# Fitting a nanobody to ribosomal protein bL17

The chemical problem at this site is that oily and charged side chains lie side by side. On the strands of the target, the bacterial large ribosomal subunit protein bL17, isoleucine and leucine sit among arginine and lysine, with acidic residues nearby. A binder has to cover the nonpolar surface without burying charges that lack a partner.

Target sequence: MRKRRKTVKLQRDAAHRRSLLANLTCSLIEHGRIRTTLAKAKALRPVAERMVTLGKRGDLHARRQAVAFLRQKDVVKALFEDIAPAAAERVGGYCRIIKLGARQSDSAPMALIEWVDAPVTAEATEVAEVVEA

Starting nanobody: QVQLQESGGGLVQPGGSLRLSCAASGRTFSGEQWSWFRQAPGKEREFVAVAASPGGSTFYADSVQGRFTVSRDDAKNTVYLQMNSLKPEDTAVYYCAIDLDGRGMDDYYYWGQGTQVTVSS

Modelled complex:
């Protein structure tokens, strides 16, 4: 008998990671810059940059892929109309990470992640770590 | 061999101002992030400010927002920190750093040697 619990746990952990990364990407698109742990910022960067690549393609298939991941149509609209056009002449490297050092509360290495080209619409938004049950 | 050298530190009264400079040698930096950090005696090094791109984004620690201004002059390979309305709590060694984050595997800074700022009533 194979250990089905291990397989289910791995799928559940992946779904939680995808949901976390999708939410962080939405926050980055909405605010232009966010504050989070360094580990989350590093995980977020390739995902966020893939979304910009979709926005630069601009076709219906790319938009459907972005909606499938981000799940927020207003965020996808901002990605395609504001974020991606600002990066039109850039090839990769759409985000930058700024290391902020450890937070006093839990000593986690903190970072700021922001779009290189798009305007920042607000102060960096701290995204609390999601508590999973 | 890259070297960062801070200057402009000193003793100043509360409410005073200082301007720190950090000059880089050994390499030109134009797309990299220039940051200032500080370390007070017995405390961990903390972030102060960043000039993330030429003519672009800046960000400040809450404790210095509105009082400190970071700027960069890429032609001189130099970053500046204008510190106004100084308080005793700003007393620290100030370090400049260059973050190579946009280079893939680069998770490290070049660091300067530091310059002492003392704010004493």

Every structure and binding outcome here is a computer prediction, not a measurement. Numbering runs sequentially along each chain, not by an antibody scheme.

At the start, binder Q33 in CDR1 lies against target R96 and I98 and hydrogen-bonds to the backbone of target I97. Framework F47 meets target L100, and CDR2 and CDR3 supply the remaining contacts. Each design is built on the running best and compared with it.

## Design 1. Glycine in CDR2

Replacing A with G at position 52 makes predicted binding much weaker. Binder A52 rests its methyl group against target R96, and with glycine no reliable bound arrangement emerges. Losing that small contact, or loosening the loop backbone, may be responsible.

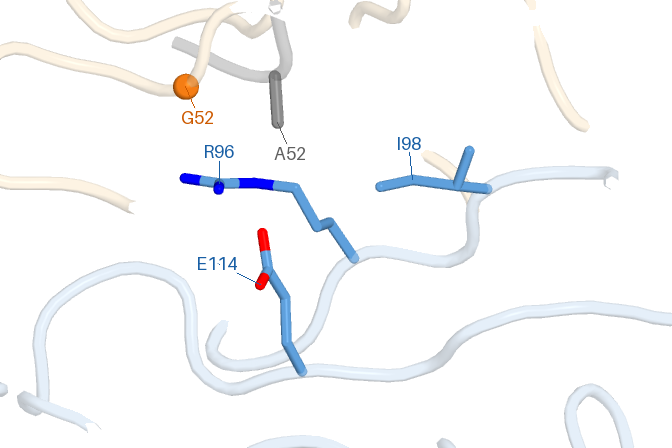
A to G at position 52 near target R96, I98 and E114, with the old side chain in gray, the new in orange and target residues in blue. Here and below, any dashes link polar atoms that lie close in one sampled model; only those that persist from model to model count as bonds in the text.

## Design 2. Leucine in CDR2

If F is replaced with L at position 59, binding is likely to be poorer. The binder's phenyl ring lies across target R33, L100 and L112, whereas the leucine variant cannot be placed with confidence. Leucine is also hydrophobic, so the ring's broad, flat face probably matters.

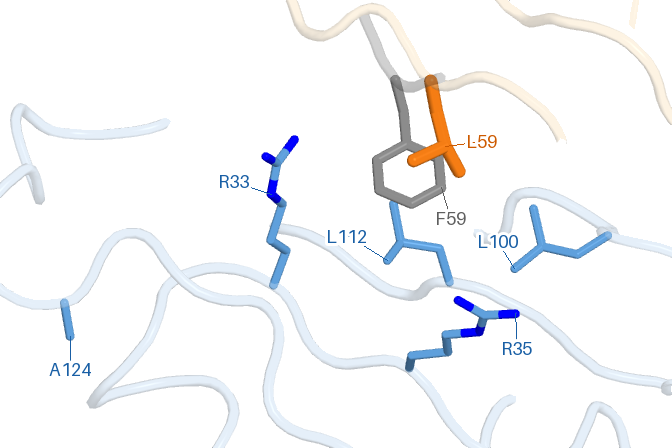
F to L at position 59, with target R33, R35, L100, L112 and A124.

## Design 3. Leucine in CDR3

With D to L at position 107, the predicted grip on the target is about as tight as before. Either side chain only grazes target K99. Elsewhere, the backbone of binder M105 gains a hydrogen bond to target K42, while binder R103 approaches the like charge of target R45. These effects may offset each other. The replacement is not kept.

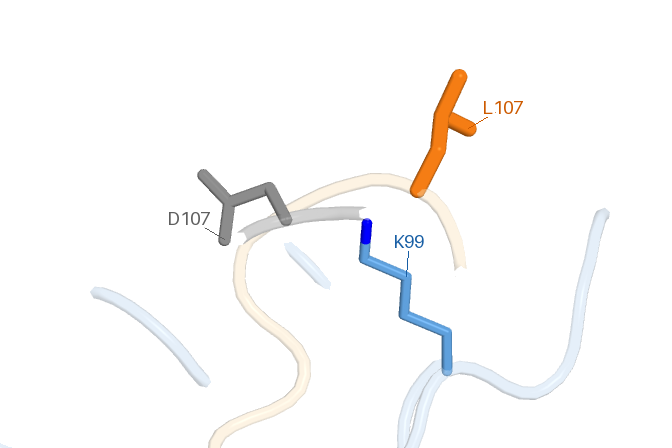
D to L at position 107 beside target K99, with the old binder overlaid on the new pose.

## Design 4. Tryptophan in CDR3

After D to W at position 101, the predicted affinity is much lower. Binder D101 only brushes target R96 and K99, and the tryptophan variant has no dependable pose. Aspartate may help by holding a negative charge near these basic residues, or by shaping CDR3.

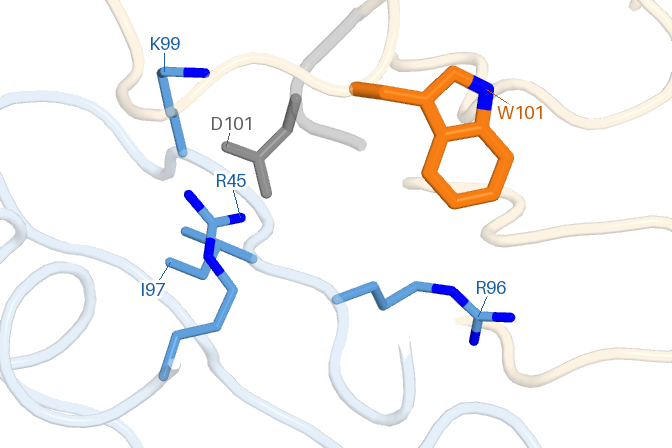
D to W at position 101 near target R45, R96, I97 and K99, with the variant overlaid on the earlier pose.

## Design 5. A second leucine in CDR2

Replacing V with L at position 50 makes computed binding much weaker. Binder V50 sits against target I98, pairing two branched, nonpolar side chains. With leucine the placement becomes uncertain, which suggests little room for a longer, differently branched residue.

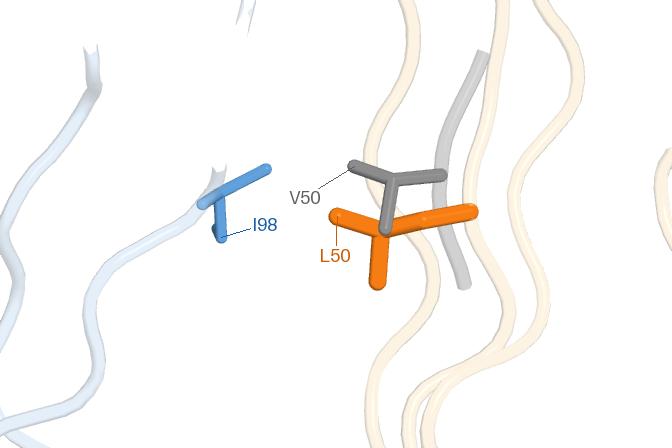
V to L at position 50, with target I98.

## Design 6. Tyrosine in CDR3

If D is replaced with Y at position 101, binding is expected to be poorer. The light contact with target R96 and K99 disappears, and tyrosine finds no lasting partner, although binder S57 gains a hydrogen bond to target R33. Both aromatics tried here remove a charge and add bulk, and either effect could explain the losses.

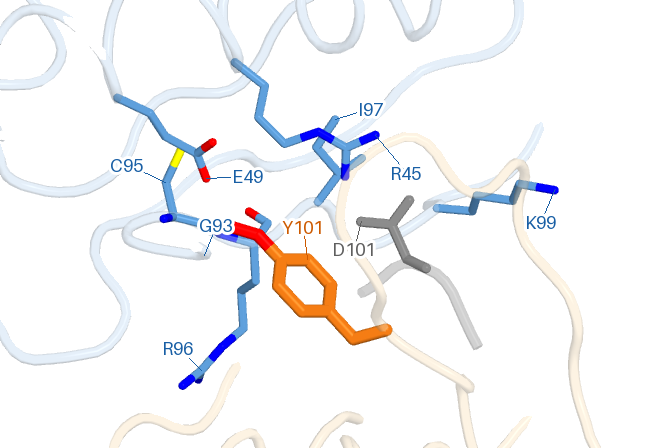
D to Y at position 101, with target residues including R45, R96, I97 and K99.

## Design 7. Arginine in CDR2

With A to R at position 52, the modelled grip is far looser than before. Alanine's contact with target R96 gives way to an unresolved binding arrangement. Arginine could crowd and repel that residue, but since glycine also fares badly, a need for alanine's particular size is the more general inference.

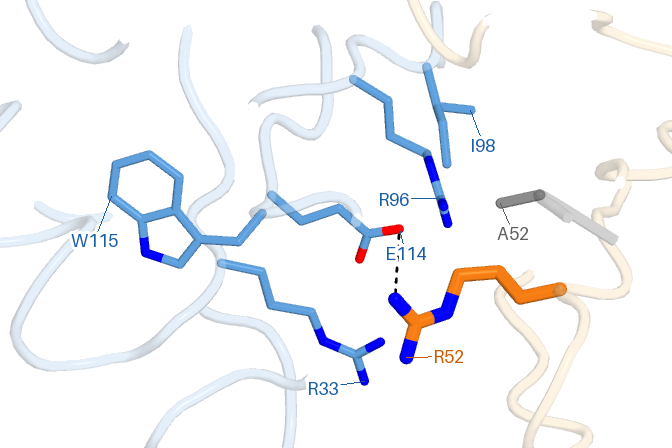
A to R at position 52, with target R33, R96, I98, E114 and W115.

## Design 8. Arginine further along CDR2

After S to R at position 57, the predicted affinity is higher. Binder S57 hydrogen-bonds to target E114, whereas arginine reaches the backbone of target W115 and A118. The backbone of binder P54 also gains a hydrogen bond to target R96. Arginine's long, donor-rich side chain suits backbone carbonyls, and the new bonds apparently outweigh its closeness to the positive charge of target R96. This becomes the running best.

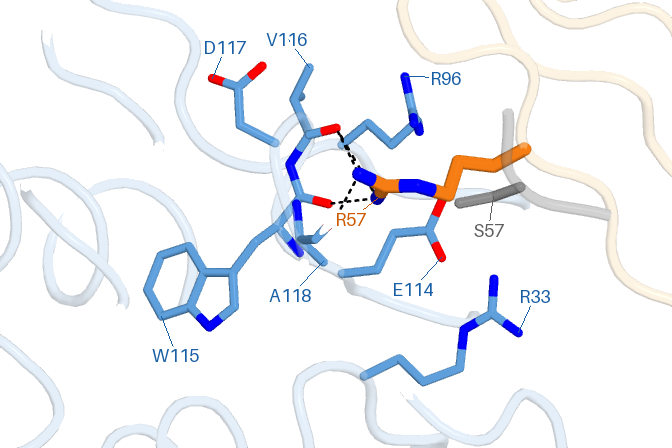
S to R at position 57, with target R33, R96 and the stretch from E114 to A118.

## Design 9. A neighbouring arginine in CDR2

Replacing G with R at position 55 makes predicted binding much weaker. Glycine has no persistent target contact, while arginine forms a salt bridge with target D117, and binder D107 gains one with target K42. However, binder P54 loses its bond to target R96, and binder D99 loses its salt bridge with target K99. The loop may need glycine's backbone freedom, and the new ion pairs do not appear to compensate.

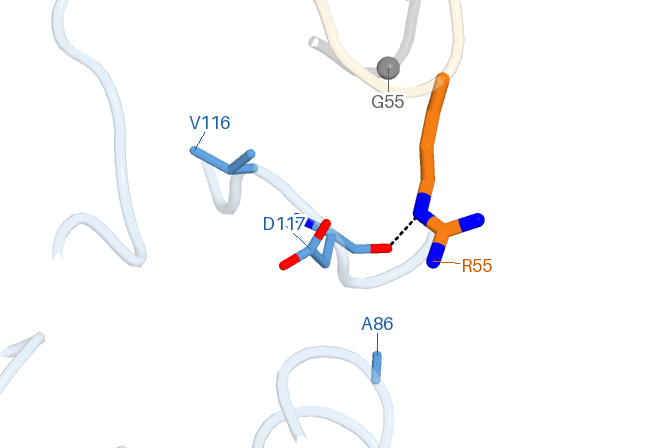
G to R at position 55, with target A86, V116 and D117.

## Design 10. Glycine in CDR3

If R is replaced with G at position 103, binding is likely to be poorer. Binder R103 lies against target R45, while glycine only skims target R45 and I97. Binder Q33 gains contact with target I98, and the backbone bond to target R96 shifts from binder P54 to S53. Binder A52 loses contact with target R96, and the salt bridge from binder D99 to target K99 breaks. The effect seems to spread well beyond CDR3.

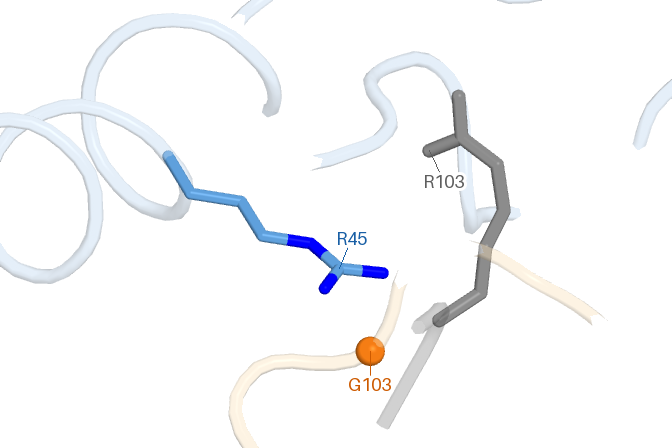
R to G at position 103 near target R45, with the old binder overlaid on the new pose.

## Design 11. Threonine in CDR3

With R to T at position 103, the computed grip is looser than before. Threonine keeps no stable contact with the target, and the backbone bond to target R96 again moves from binder P54 to S53. A short polar side chain probably cannot reach target R45 as arginine does.

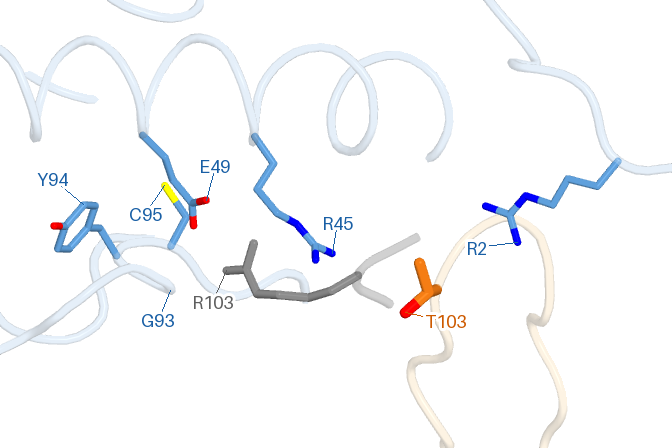
R to T at position 103, with target residues including R45, E49 and Y94.

## Design 12. Isoleucine in CDR3

After R to I at position 103, the predicted affinity is lower. The contact with target R45 is lost, and none replaces it. All the replacements at this position shorten the side chain, suggesting that arginine's reach is useful despite the like charges. Binder R103 stays.

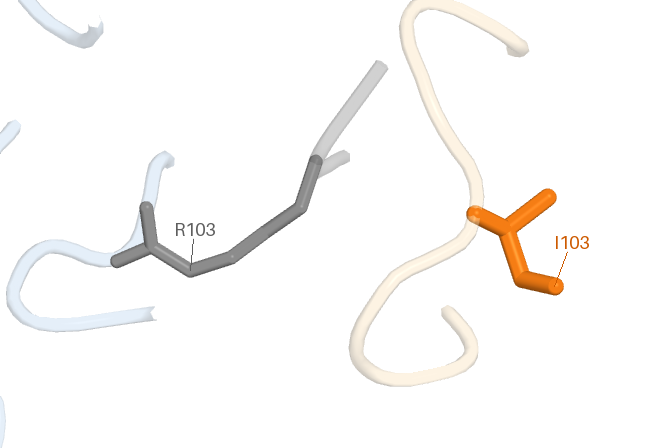
R to I at position 103, with the old binder overlaid on the new pose and no target residue close enough to draw.

## Design 13. Tyrosine in CDR2

Replacing F with Y at position 59 makes little difference to predicted binding. Tyrosine keeps the ring's contacts with target L100 and L112 and also meets target V127. Binder R57 trades its bond to the target A118 backbone for a salt bridge with target E114, and comes near positively charged target R33. Together with the leucine result, this points to the aromatic ring as the useful feature. Binder F59 is retained.

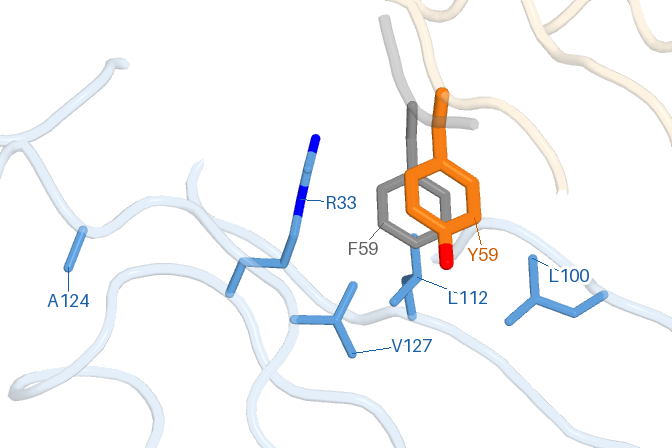
F to Y at position 59, with target R33, L100, L112, A124 and V127.

## Design 14. Paired glutamates in CDR2

If A to E at position 52 and S to E at position 53 are made together, binding is likely to be much poorer. Beforehand, binder A52 rests against target R96 and binder S53 grazes it. Afterwards, no trustworthy pose is found, despite the complementary charges. Neither replacement can be blamed alone, though the result fits a tight space around position 52.

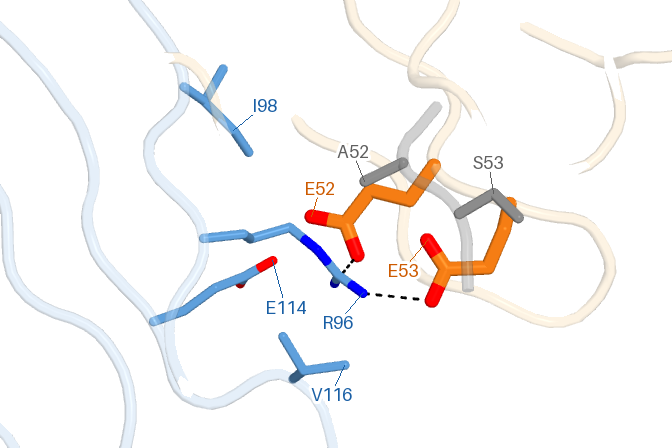
A to E at position 52 and S to E at position 53, with target R96, I98, E114 and V116.

## Design 15. Another tyrosine in CDR3

With G to Y at position 102, the predicted grip is tighter than before. Glycine makes no lasting contact, but the tyrosine's backbone hydrogen-bonds to target R45, and binder D99 now also lies closely against target K99. Because the new bond uses the backbone, the gain may come from a change in loop shape more than from the ring. This becomes the running best.

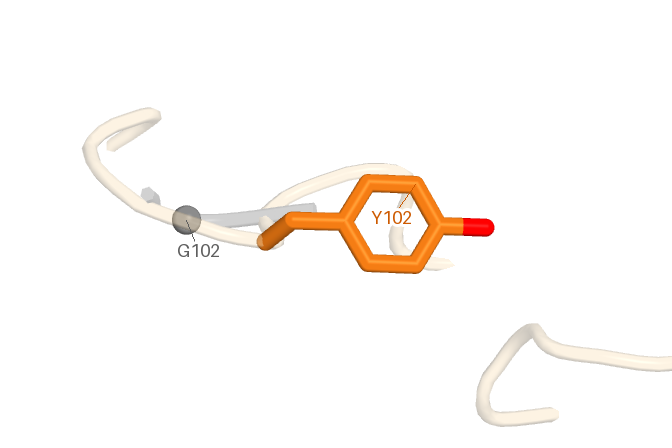
G to Y at position 102, with the old binder overlaid on the new pose and no target residue close enough to draw.

## Design 16. Paired acids in CDR3

After L to E at position 100 and Y to D at position 102, the predicted affinity is higher. Binder position 100 has no sustained target contact before or after, and position 102 gives up its bond to target R45. Framework D62 of the binder gains a salt bridge with target R35. The local contacts do not explain the improvement. Added negative charge may suit this basic surface, but neither replacement can be credited separately. Both enter the running best.

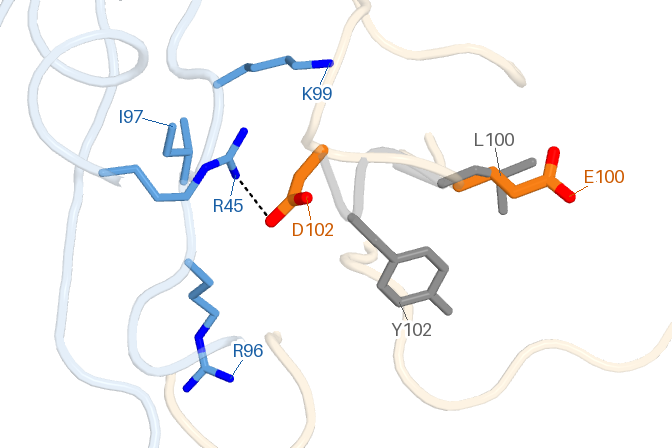
L to E at position 100 and Y to D at position 102, with target R45, R96, I97 and K99.

## Design 17. Leucine at the start of CDR3

Replacing D with L at position 99 makes computed binding much weaker. Binder D99 lies against target K99 and forms a salt bridge with it, whereas leucine only brushes target I97. Binder M105 also loses its backbone bond to target K99, and binder D106 leaves target L38, though the binder S53 backbone gains a bond to target R96. The ion pair probably helps anchor the rest of CDR3. The replacement is not kept.

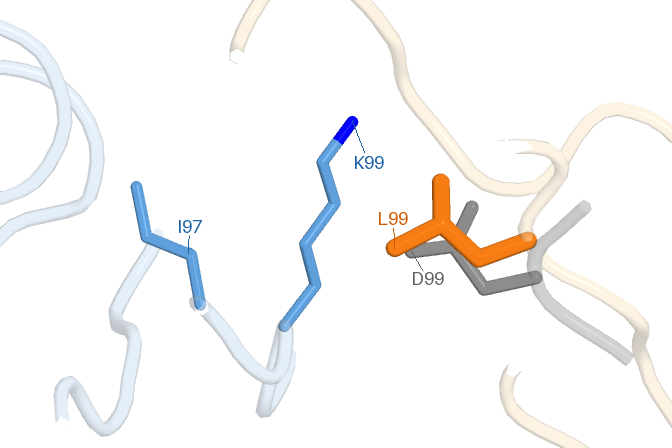
D to L at position 99, with target I97 and K99.

## What this target wants from a binder

The best design overall is design 16, which differs from the start by S to R at position 57, L to E at position 100 and G to D at position 102. It is predicted to bind far better than the starting nanobody, with moderate confidence in the modelled interface.

Final nanobody: QVQLQESGGGLVQPGGSLRLSCAASGRTFSGEQWSWFRQAPGKEREFVAVAASPGGRTFYADSVQGRFTVSRDDAKNTVYLQMNSLKPEDTAVYYCAIDEDDRGMDDYYYWGQGTQVTVSS

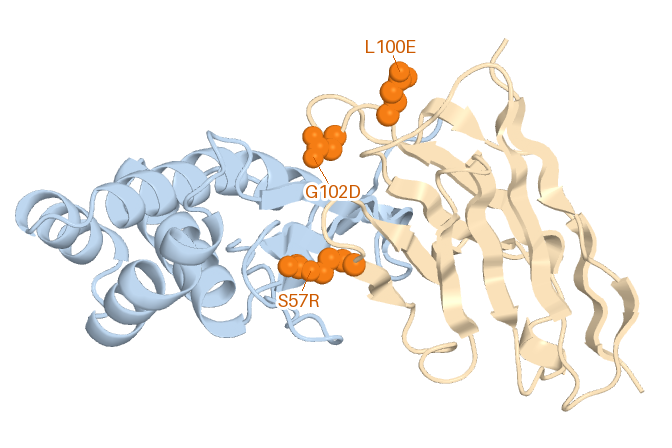
The final complex, with the target in pale blue, the binder in pale orange and side chains that differ from the start as orange spheres.

The predictions favor a close fit along the target's strands: a small alanine at binder position 52 against target R96, valine at 50 against target I98, and an aromatic ring at 59 over target L100 and L112. Binder Q33, F37 and F47 also cover this surface, but their roles are untested.

Around that core, the predictions favor arginine at binder position 57, which in the final design bonds to the backbone of target V116 and A118, and aspartate at 99, paired with target K99. Further salt bridges join binder D62 to target R35 and binder D106 to target K42. In CDR3, the preferred choices are aspartate at 101, a long arginine at 103, and acids at 100 and 102 taken together.

The changes to avoid, by these predictions, are resizing binder positions 50 or 52, removing the ring at 59, putting arginine in place of G55, shortening R103, and exchanging the aspartates at 99 or 101 for bulky, uncharged residues. Complementary charge appears useful only when the close fit and the existing anchors survive.